# Editing a minibinder against a Nostocales WD40 repeat protein

The target is a WD40 repeat domain-containing protein from Nostocales, possibly just one domain of it.

Target sequence: MLNYQGKIINTFQINGFVTSIPFSPNSQIIAIPSNDKAVTLLNSQGKIINTFPLSGLVTSIAFSPNGKIIAIASDDKIVTLLNLQGKIINTFPLSGLVTSIAFSPNGQVIAIASDDKTVNMWEFVDK

Starting binder sequence: SRERFNRNRGEPLAIIRAKGSDEELDRSERALRRQRREARERGFDIDLERDPGELRIIIYPLKRQ

Predicted starting complex, target first:
């Protein structure tokens, strides 16, 4: 798809439920899931900063409070933590599908709720 | 879509086409409308276009004055 200047506009397709489009808390970056099992980071000029392939269809995305880490839940019951350059910091296999992801305000704890009525909490030292 | 509220908008950055049941899309549409204020605070605007079985989410940058 092209705008009036002939520039290609990024187009994404997703099936099902979309509750939010996560925005970085301290930079003009957005994270967009797509049906090809990927998350794409865009800046405010529409440039793709990075594309992260995942092992399953994305169900939830959250930025850490400092904006340096992104947590991505997928429908294969895995949460992946990445930096914005695409380095995997950690992966967490879960017993159920993720219903919510929340970082503590200082970013040292991540809480992951799933549809099997569990909450997994992880503490890490961010370097 | 009308441009009466987009004087500070740049060109669209992304179009997201969400397909699903109308019940799912109704929930998505309501949630995304609530998000518009946060998006504008972060320098983005969100416009929504709705047809049966499809919600289009159009993301714009906001220009700085």

Every structure here is computed rather than measured, and every statement about binding is a prediction drawn from a modeled interface.

## P12M

Each mutant is built on the best design so far, called the template, which is initially the starting binder. P12, in the binder's first strand, rests against the target's I9.

The P12M mutant is predicted to bind more weakly than the template, so it is set aside. Methionine still reaches I9, and the contacts do not explain the loss. Proline's rigidity may help hold this end of the strand.

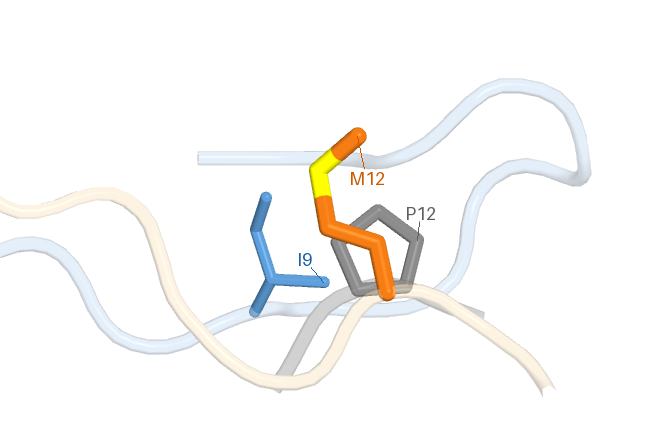
P12M beside the target's I9, with the old side chain in gray, the new one in orange and target residues in blue. In every panel, a dashed line is a polar contact in that particular model; only those that persist from model to model count as bonds in the text.

## Q35P

Q35, in the binder's helix, lies against the target's S20 and F23 and hydrogen-bonds to the backbone of its I21.

Predicted affinity drops after Q35P, and the template stays. Proline makes no lasting contact with the target. Binder I16 also loses target F12, although a few contacts appear elsewhere. The likely cost is glutamine's hydrogen bond and packing, perhaps compounded by proline straining the helix.

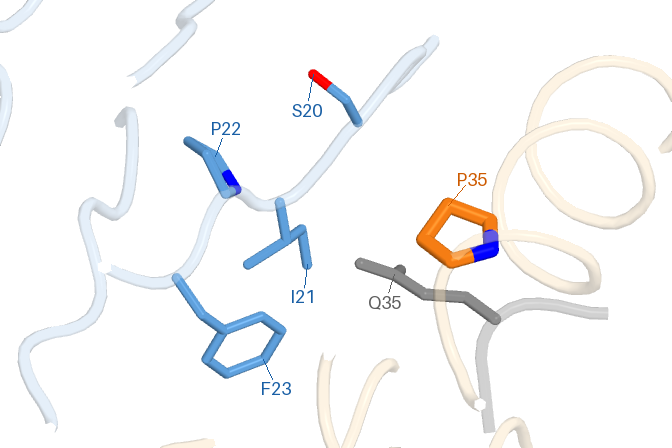
Q35P with target residues S20, I21, P22 and F23.

## K19R

K19, in the binder's first strand, forms backbone-to-backbone hydrogen bonds with the target's I14 and G16.

For K19R, computed affinity is similar to the template's, and the edit is not kept. Arginine makes the same bonds. Since they involve only the main chain, exchanging one long, positive side chain for another probably matters little.

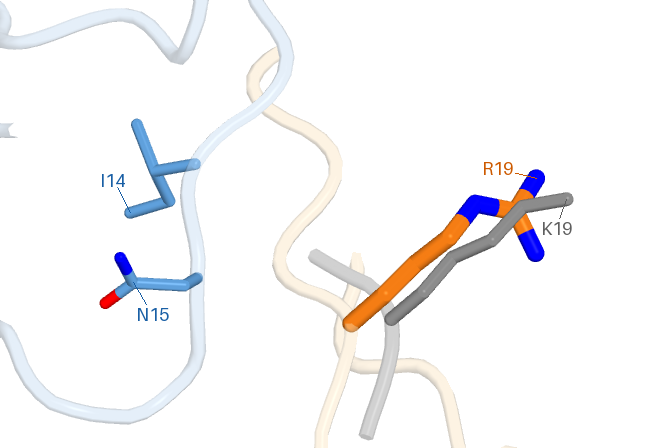
K19R with target residues I14 and N15.

## R17L and Q35Y

The binder's R17 pairs through its backbone with the target's F12 and I14. Binder Q35 supplies the helix's hydrogen bond to target I21 and touches S20 and F23.

Modeling this pair suggests poorer binding, so neither edit is retained. L17 preserves the pairing and adds contact with target T11, but Y35 holds only S20, and binder L13 loses its backbone hydrogen bond to target N10. The two edits cannot be separated, though the loss of glutamine's contacts echoes Q35P.

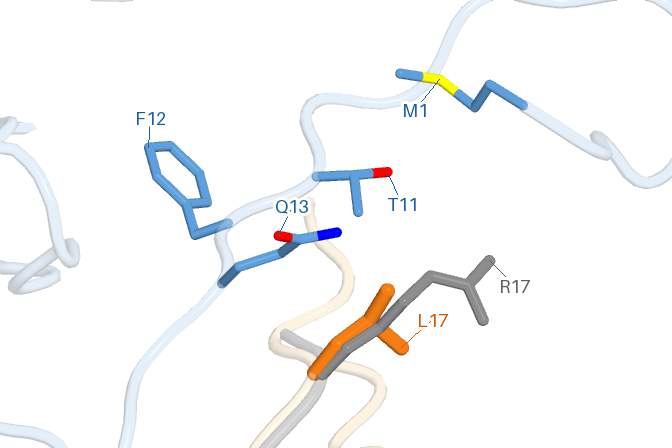
R17L with target residues T11, F12 and Q13.

## I15V and R17T

Both positions belong to the binder strand that pairs with the target. I15 makes backbone bonds to target N10 and F12 and touches I9, while R17 makes backbone bonds to F12 and I14.

With both edits in the template, predicted binding is essentially unchanged, and they are not adopted. The shorter V15 gives up I9, but both new residues keep their backbone bonds. Valine and threonine are β-branched and comfortable in strands, which may be why the pairing survives.

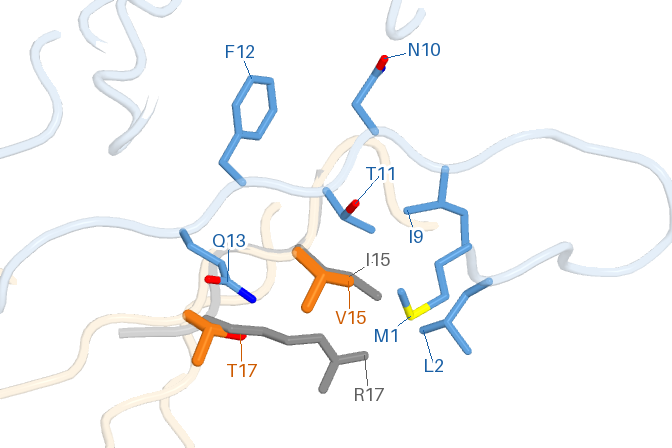
I15V and R17T with target residues I9 through Q13.

## L13G and A18E

In the binder's first strand, L13 lies against the target's S44, Q45 and G46 and makes a backbone hydrogen bond to N10. Binder A18 touches target I14.

The modeled interaction loses strength, and the template stands. This mutant cannot be placed reliably on the target, so there are no new contacts to read. Glycine removes a side chain and loosens the strand, while glutamate puts charge beside a hydrophobic residue. Either could be responsible.

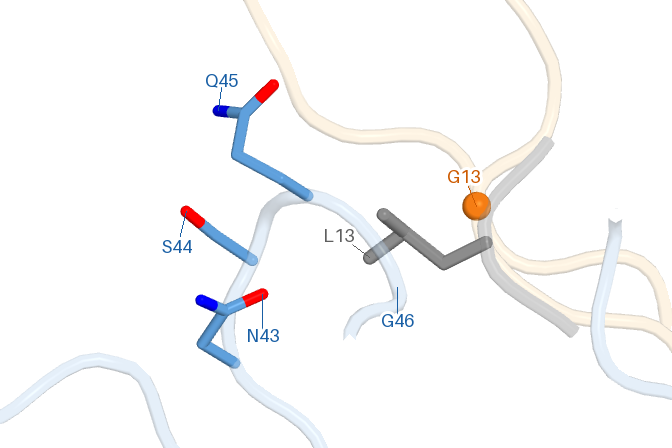
L13G with target residues N43, S44, Q45 and G46.

## I16V and E24F

The binder's I16 points from the first strand into a hydrophobic cluster of target residues: F12, I14, I21 and I32. E24, in the binder's helix, only grazes target G16 and F17.

This mutant's predicted binding is weaker than the template's, and it is dropped. V16 keeps F12 and I14 but no longer reaches I21 or I32, while F24 just brushes target F17. Valine may be too short for the cluster, although this pair alone cannot establish that.

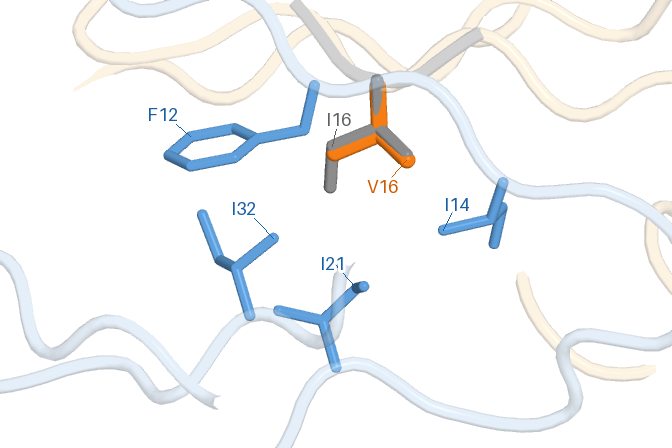
I16V with target residues F12, I14, I21 and I32.

## L25N and R27P

These two residues of the binder's helix lie at the fringe of the interface. L25 makes glancing contact with target G16, and R27 with target F17.

Affinity after these edits is predicted to be about the same, so the template is unchanged. N25 has no persistent contact, while P27 settles against target F17. Elsewhere, binder R17, I57 and I59 gain contacts as L13 and A18 lose some. The gains and losses may roughly cancel.

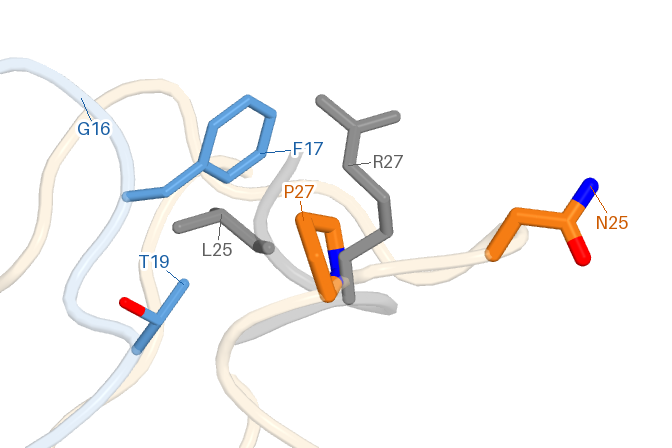
L25N and R27P with target residues G16, F17 and T19.

## I16M and E24F

Binder I16, which contacts the target's F12, I14, I21 and I32, now becomes methionine. E24, at the edge of target G16 and F17, again becomes phenylalanine.

The mutant's computed affinity is close to the template's, and it is not carried forward. M16 reaches all four cluster residues, and F24 rests against target F17, with small gains and losses elsewhere. This mutant differs from the I16V and E24F pair only at position 16, so methionine is predicted to serve better than valine there, probably because it spans the cluster.

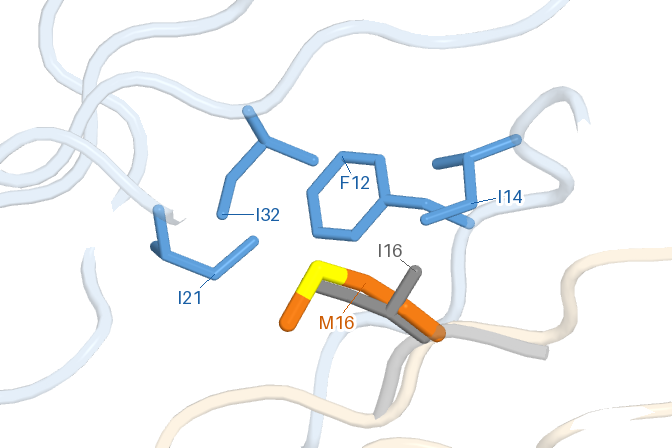
I16M with target residues F12, I14, I21 and I32.

## A18W

The small A18, in the binder's first strand, sits against the target's I14.

The calculation points to poorer binding with A18W, and the edit is discarded. Tryptophan keeps I14 and adds target V18, so the contacts alone do not account for the result. Its large ring may crowd the paired strands, a reminder that touching more of the target need not mean fitting it better.

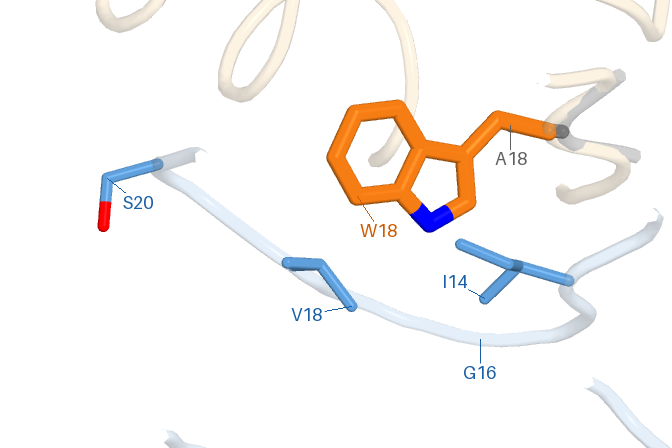
A18W with target residues I14, G16, V18 and S20.

## A14R and R17Y

The binder's A14 lies against the target's F12. Further along the same strand, R17 makes backbone bonds to target F12 and I14.

When these edits enter the template, predicted binding is greatly weakened, and both are rejected. No dependable bound arrangement emerges. A long, charged arginine may fit badly where alanine met an aromatic ring, but the tyrosine's share of the loss is unknown.

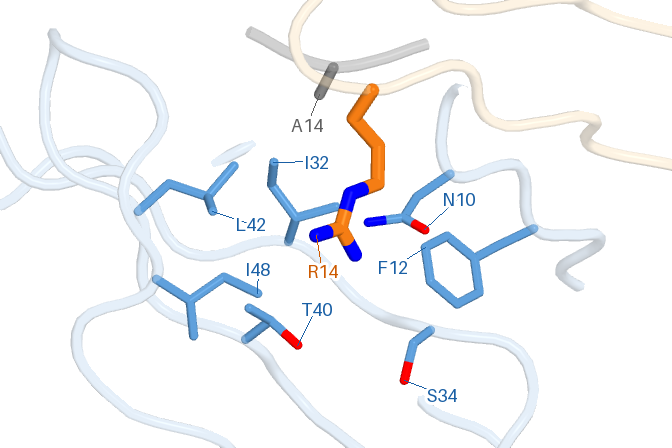
A14R with nearby target residues including N10, F12, I32 and L42.

## S28V

S28, in the binder's helix, hydrogen-bonds to the backbone of the target's V18.

The S28V mutant is expected to keep roughly the template's binding strength, and serine stays. Valine cannot make that bond and instead touches target G16, while binder L32 loses target S20. The serine bond therefore seems dispensable, at least when a small side chain offers some packing in exchange.

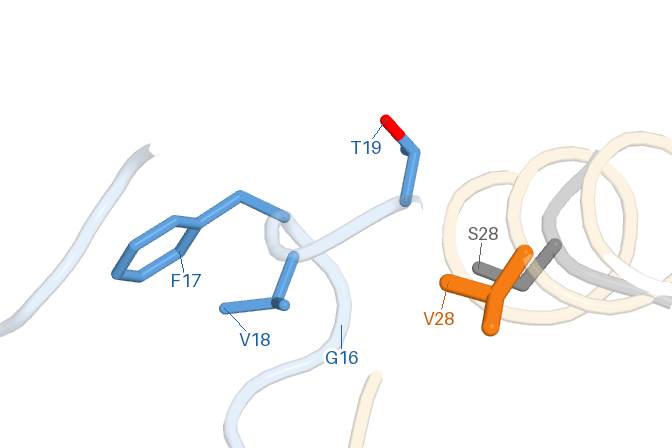
S28V with target residues G16, F17, V18 and T19.

## S28Y and P61N

Binder S28 has its hydrogen bond to target V18. P61, in the binder's third strand, only skims the target's S44.

Binding by this mutant is modeled as weaker than the template's, so neither edit stays. Y28 lies along target G16 through T19 and hydrogen-bonds to the backbone of G16 and F17. N61 bonds to the backbone of target S44, while binder L13 loses its bond to N10. These mostly richer contacts do not explain the decline, and neither edit can be singled out.

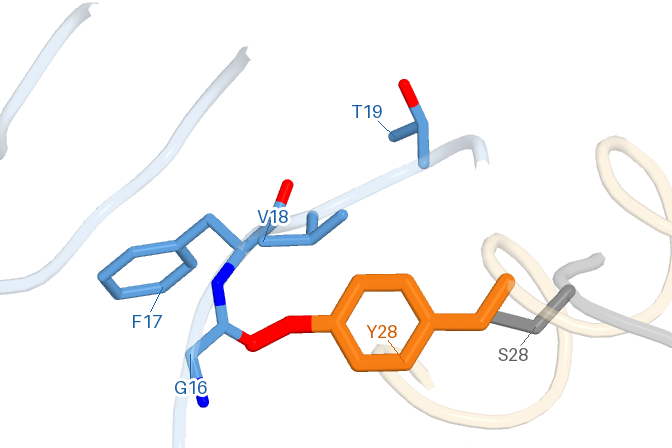
S28Y with target residues G16, F17, V18 and T19.

## E23A and P61R

E23, in the binder's helix, has no consistent contact with the target. Binder P61 lies just within reach of target S44.

Predicted affinity improves, and this mutant becomes the template. A23 remains out of contact, but R61 hydrogen-bonds to target Q45, and binder R42 gains a bond to target S27. Binder L13 loses its bond to N10, and I46 loses target F23. Arginine's reach toward the polar loop is a plausible source of the gain, though alanine could also help by favoring the helix.

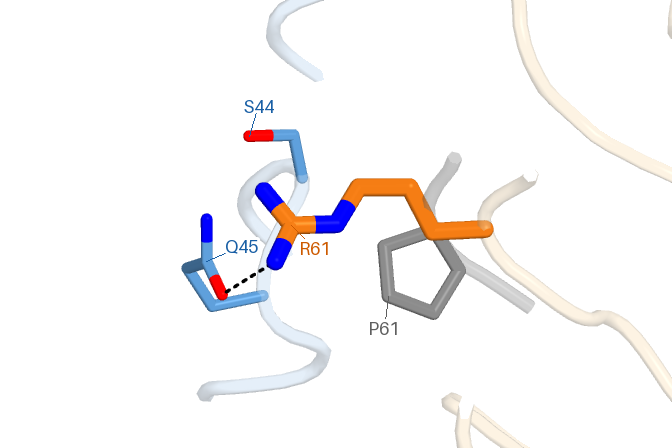
P61R with target residues S44 and Q45.

## I16L

In the template, now carrying E23A and P61R, binder I16 still occupies the target's cluster of F12, I14, I21 and I32.

With I16L, computed affinity is higher, and the edit is carried forward. Leucine touches the same four residues. Beside it, binder I15 gains target T11 and R17 gains T11 and Q13, while I59 loses target I30. Leucine branches one carbon further from the backbone than isoleucine, which may let the strand seat better. Taken with valine and methionine, this suggests that both reach and shape matter here.

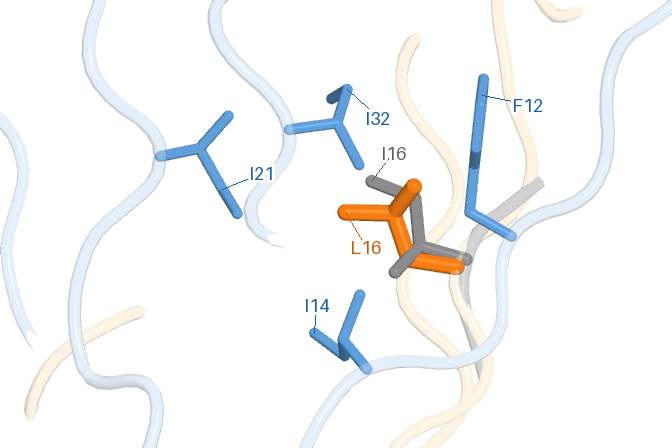
I16L with target residues F12, I14, I21 and I32.

## L13F and A14E

In the binder's first strand, L13 rests on the target's S44, Q45 and G46, and A14 meets target F12.

The prediction for this pair is much poorer binding, and the template is retained. F13 keeps the loop contacts and adds target I30. E14 leaves F12, hydrogen-bonds to target N10 and touches L42, while binder F44 loses contact with target S27. As with A14R, a large predicted loss accompanies a bigger, charged residue at position 14, but neither substitution is tested alone.

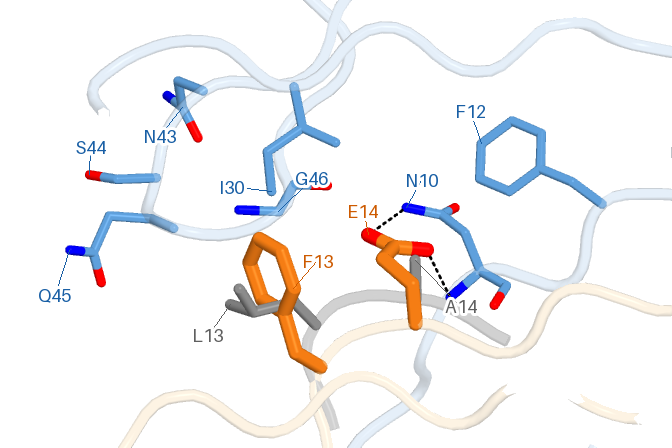
L13F and A14E with target residues including N10, F12, I30, S44, Q45 and G46.

## R17F and L32F

Besides its backbone pairing, binder R17 now touches the target's T11 and Q13. L32, in the binder's helix, lies against target T19, S20 and I21.

The modeled interaction gains strength, and this mutant becomes the template. The binder's F17 keeps the pairing and T11 but gives up Q13, while F32 adds target V18 to leucine's contacts. Binder E24 gains target G16, and I15 loses I9. The broader ring at position 32 may cover the target's loop more fully, but the credit belongs to the pair.

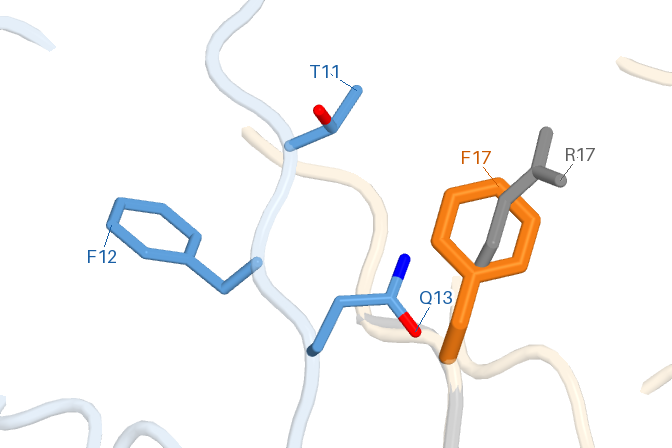
R17F with target residues T11, F12 and Q13.

## F44Y

F44, in the binder's second strand, sits against the target's F23, I30 and S44.

Adding F44Y leaves predicted binding about where it was, so phenylalanine stays. Tyrosine keeps those contacts, touches target S27 and hydrogen-bonds to its backbone. Meanwhile, binder R61 loses a bond it makes in the current template to the backbone of target S44. One polar contact may simply offset the other.

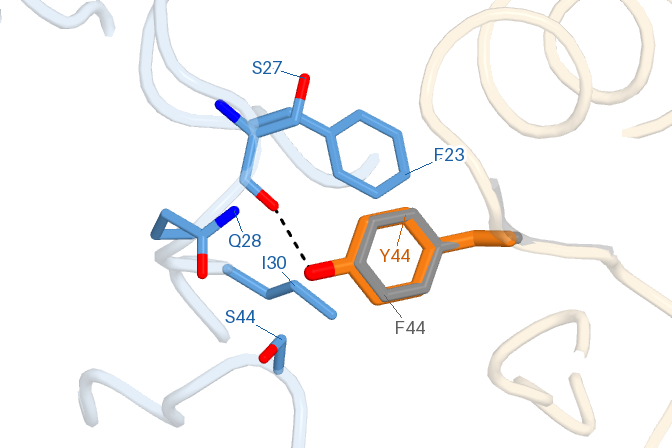
F44Y with target residues F23, S27, Q28, I30 and S44.

## The final design

The best design carries I16L, R17F, E23A, L32F and P61R. It is predicted to bind far better than the starting binder, and its interface is modeled with confidence.

Final binder sequence: SRERFNRNRGEPLAILFAKGSDAELDRSERAFRRQRREARERGFDIDLERDPGELRIIIYRLKRQ

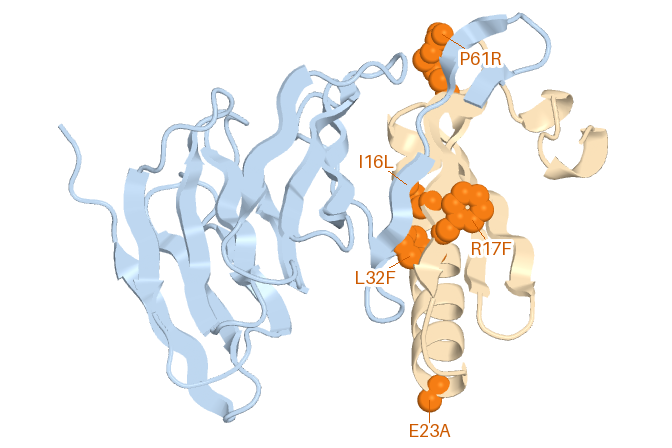
The final complex, with the target in pale blue, the binder in pale orange and the side chains that differ from the start as orange spheres.

## What this target wants from a binder

The predictions favor a binder strand whose positions 15, 17 and 19 pair through the backbone with the target's N10 to G16 stretch. These positions tolerate some side-chain variation. Binder position 16 needs a hydrophobic side chain that spans target F12, I14, I21 and I32, and leucine fares best. Proline is preferred to methionine at position 12, and the favored design keeps leucine at 13 and alanine at 14 and 18.

Along the binder's helix, the models favor glutamine at 35, bonded to the backbone of target I21, and accept serine or valine at 28. Phenylalanine at 32 covers target V18 through I21 and is favored together with phenylalanine at 17. Binder R42 bonds to the target's S24 to S27 loop, and either phenylalanine or tyrosine at 44 meets target F23 and I30. Arginine at 61, favored together with alanine at 23, reaches target S44 and Q45.

The predictions argue against shortening position 16 to valine, removing Q35, or placing bulk or charge at 14 and 18, though much of that evidence comes from paired edits. They also caution against choosing a larger side chain merely because it touches more of the target.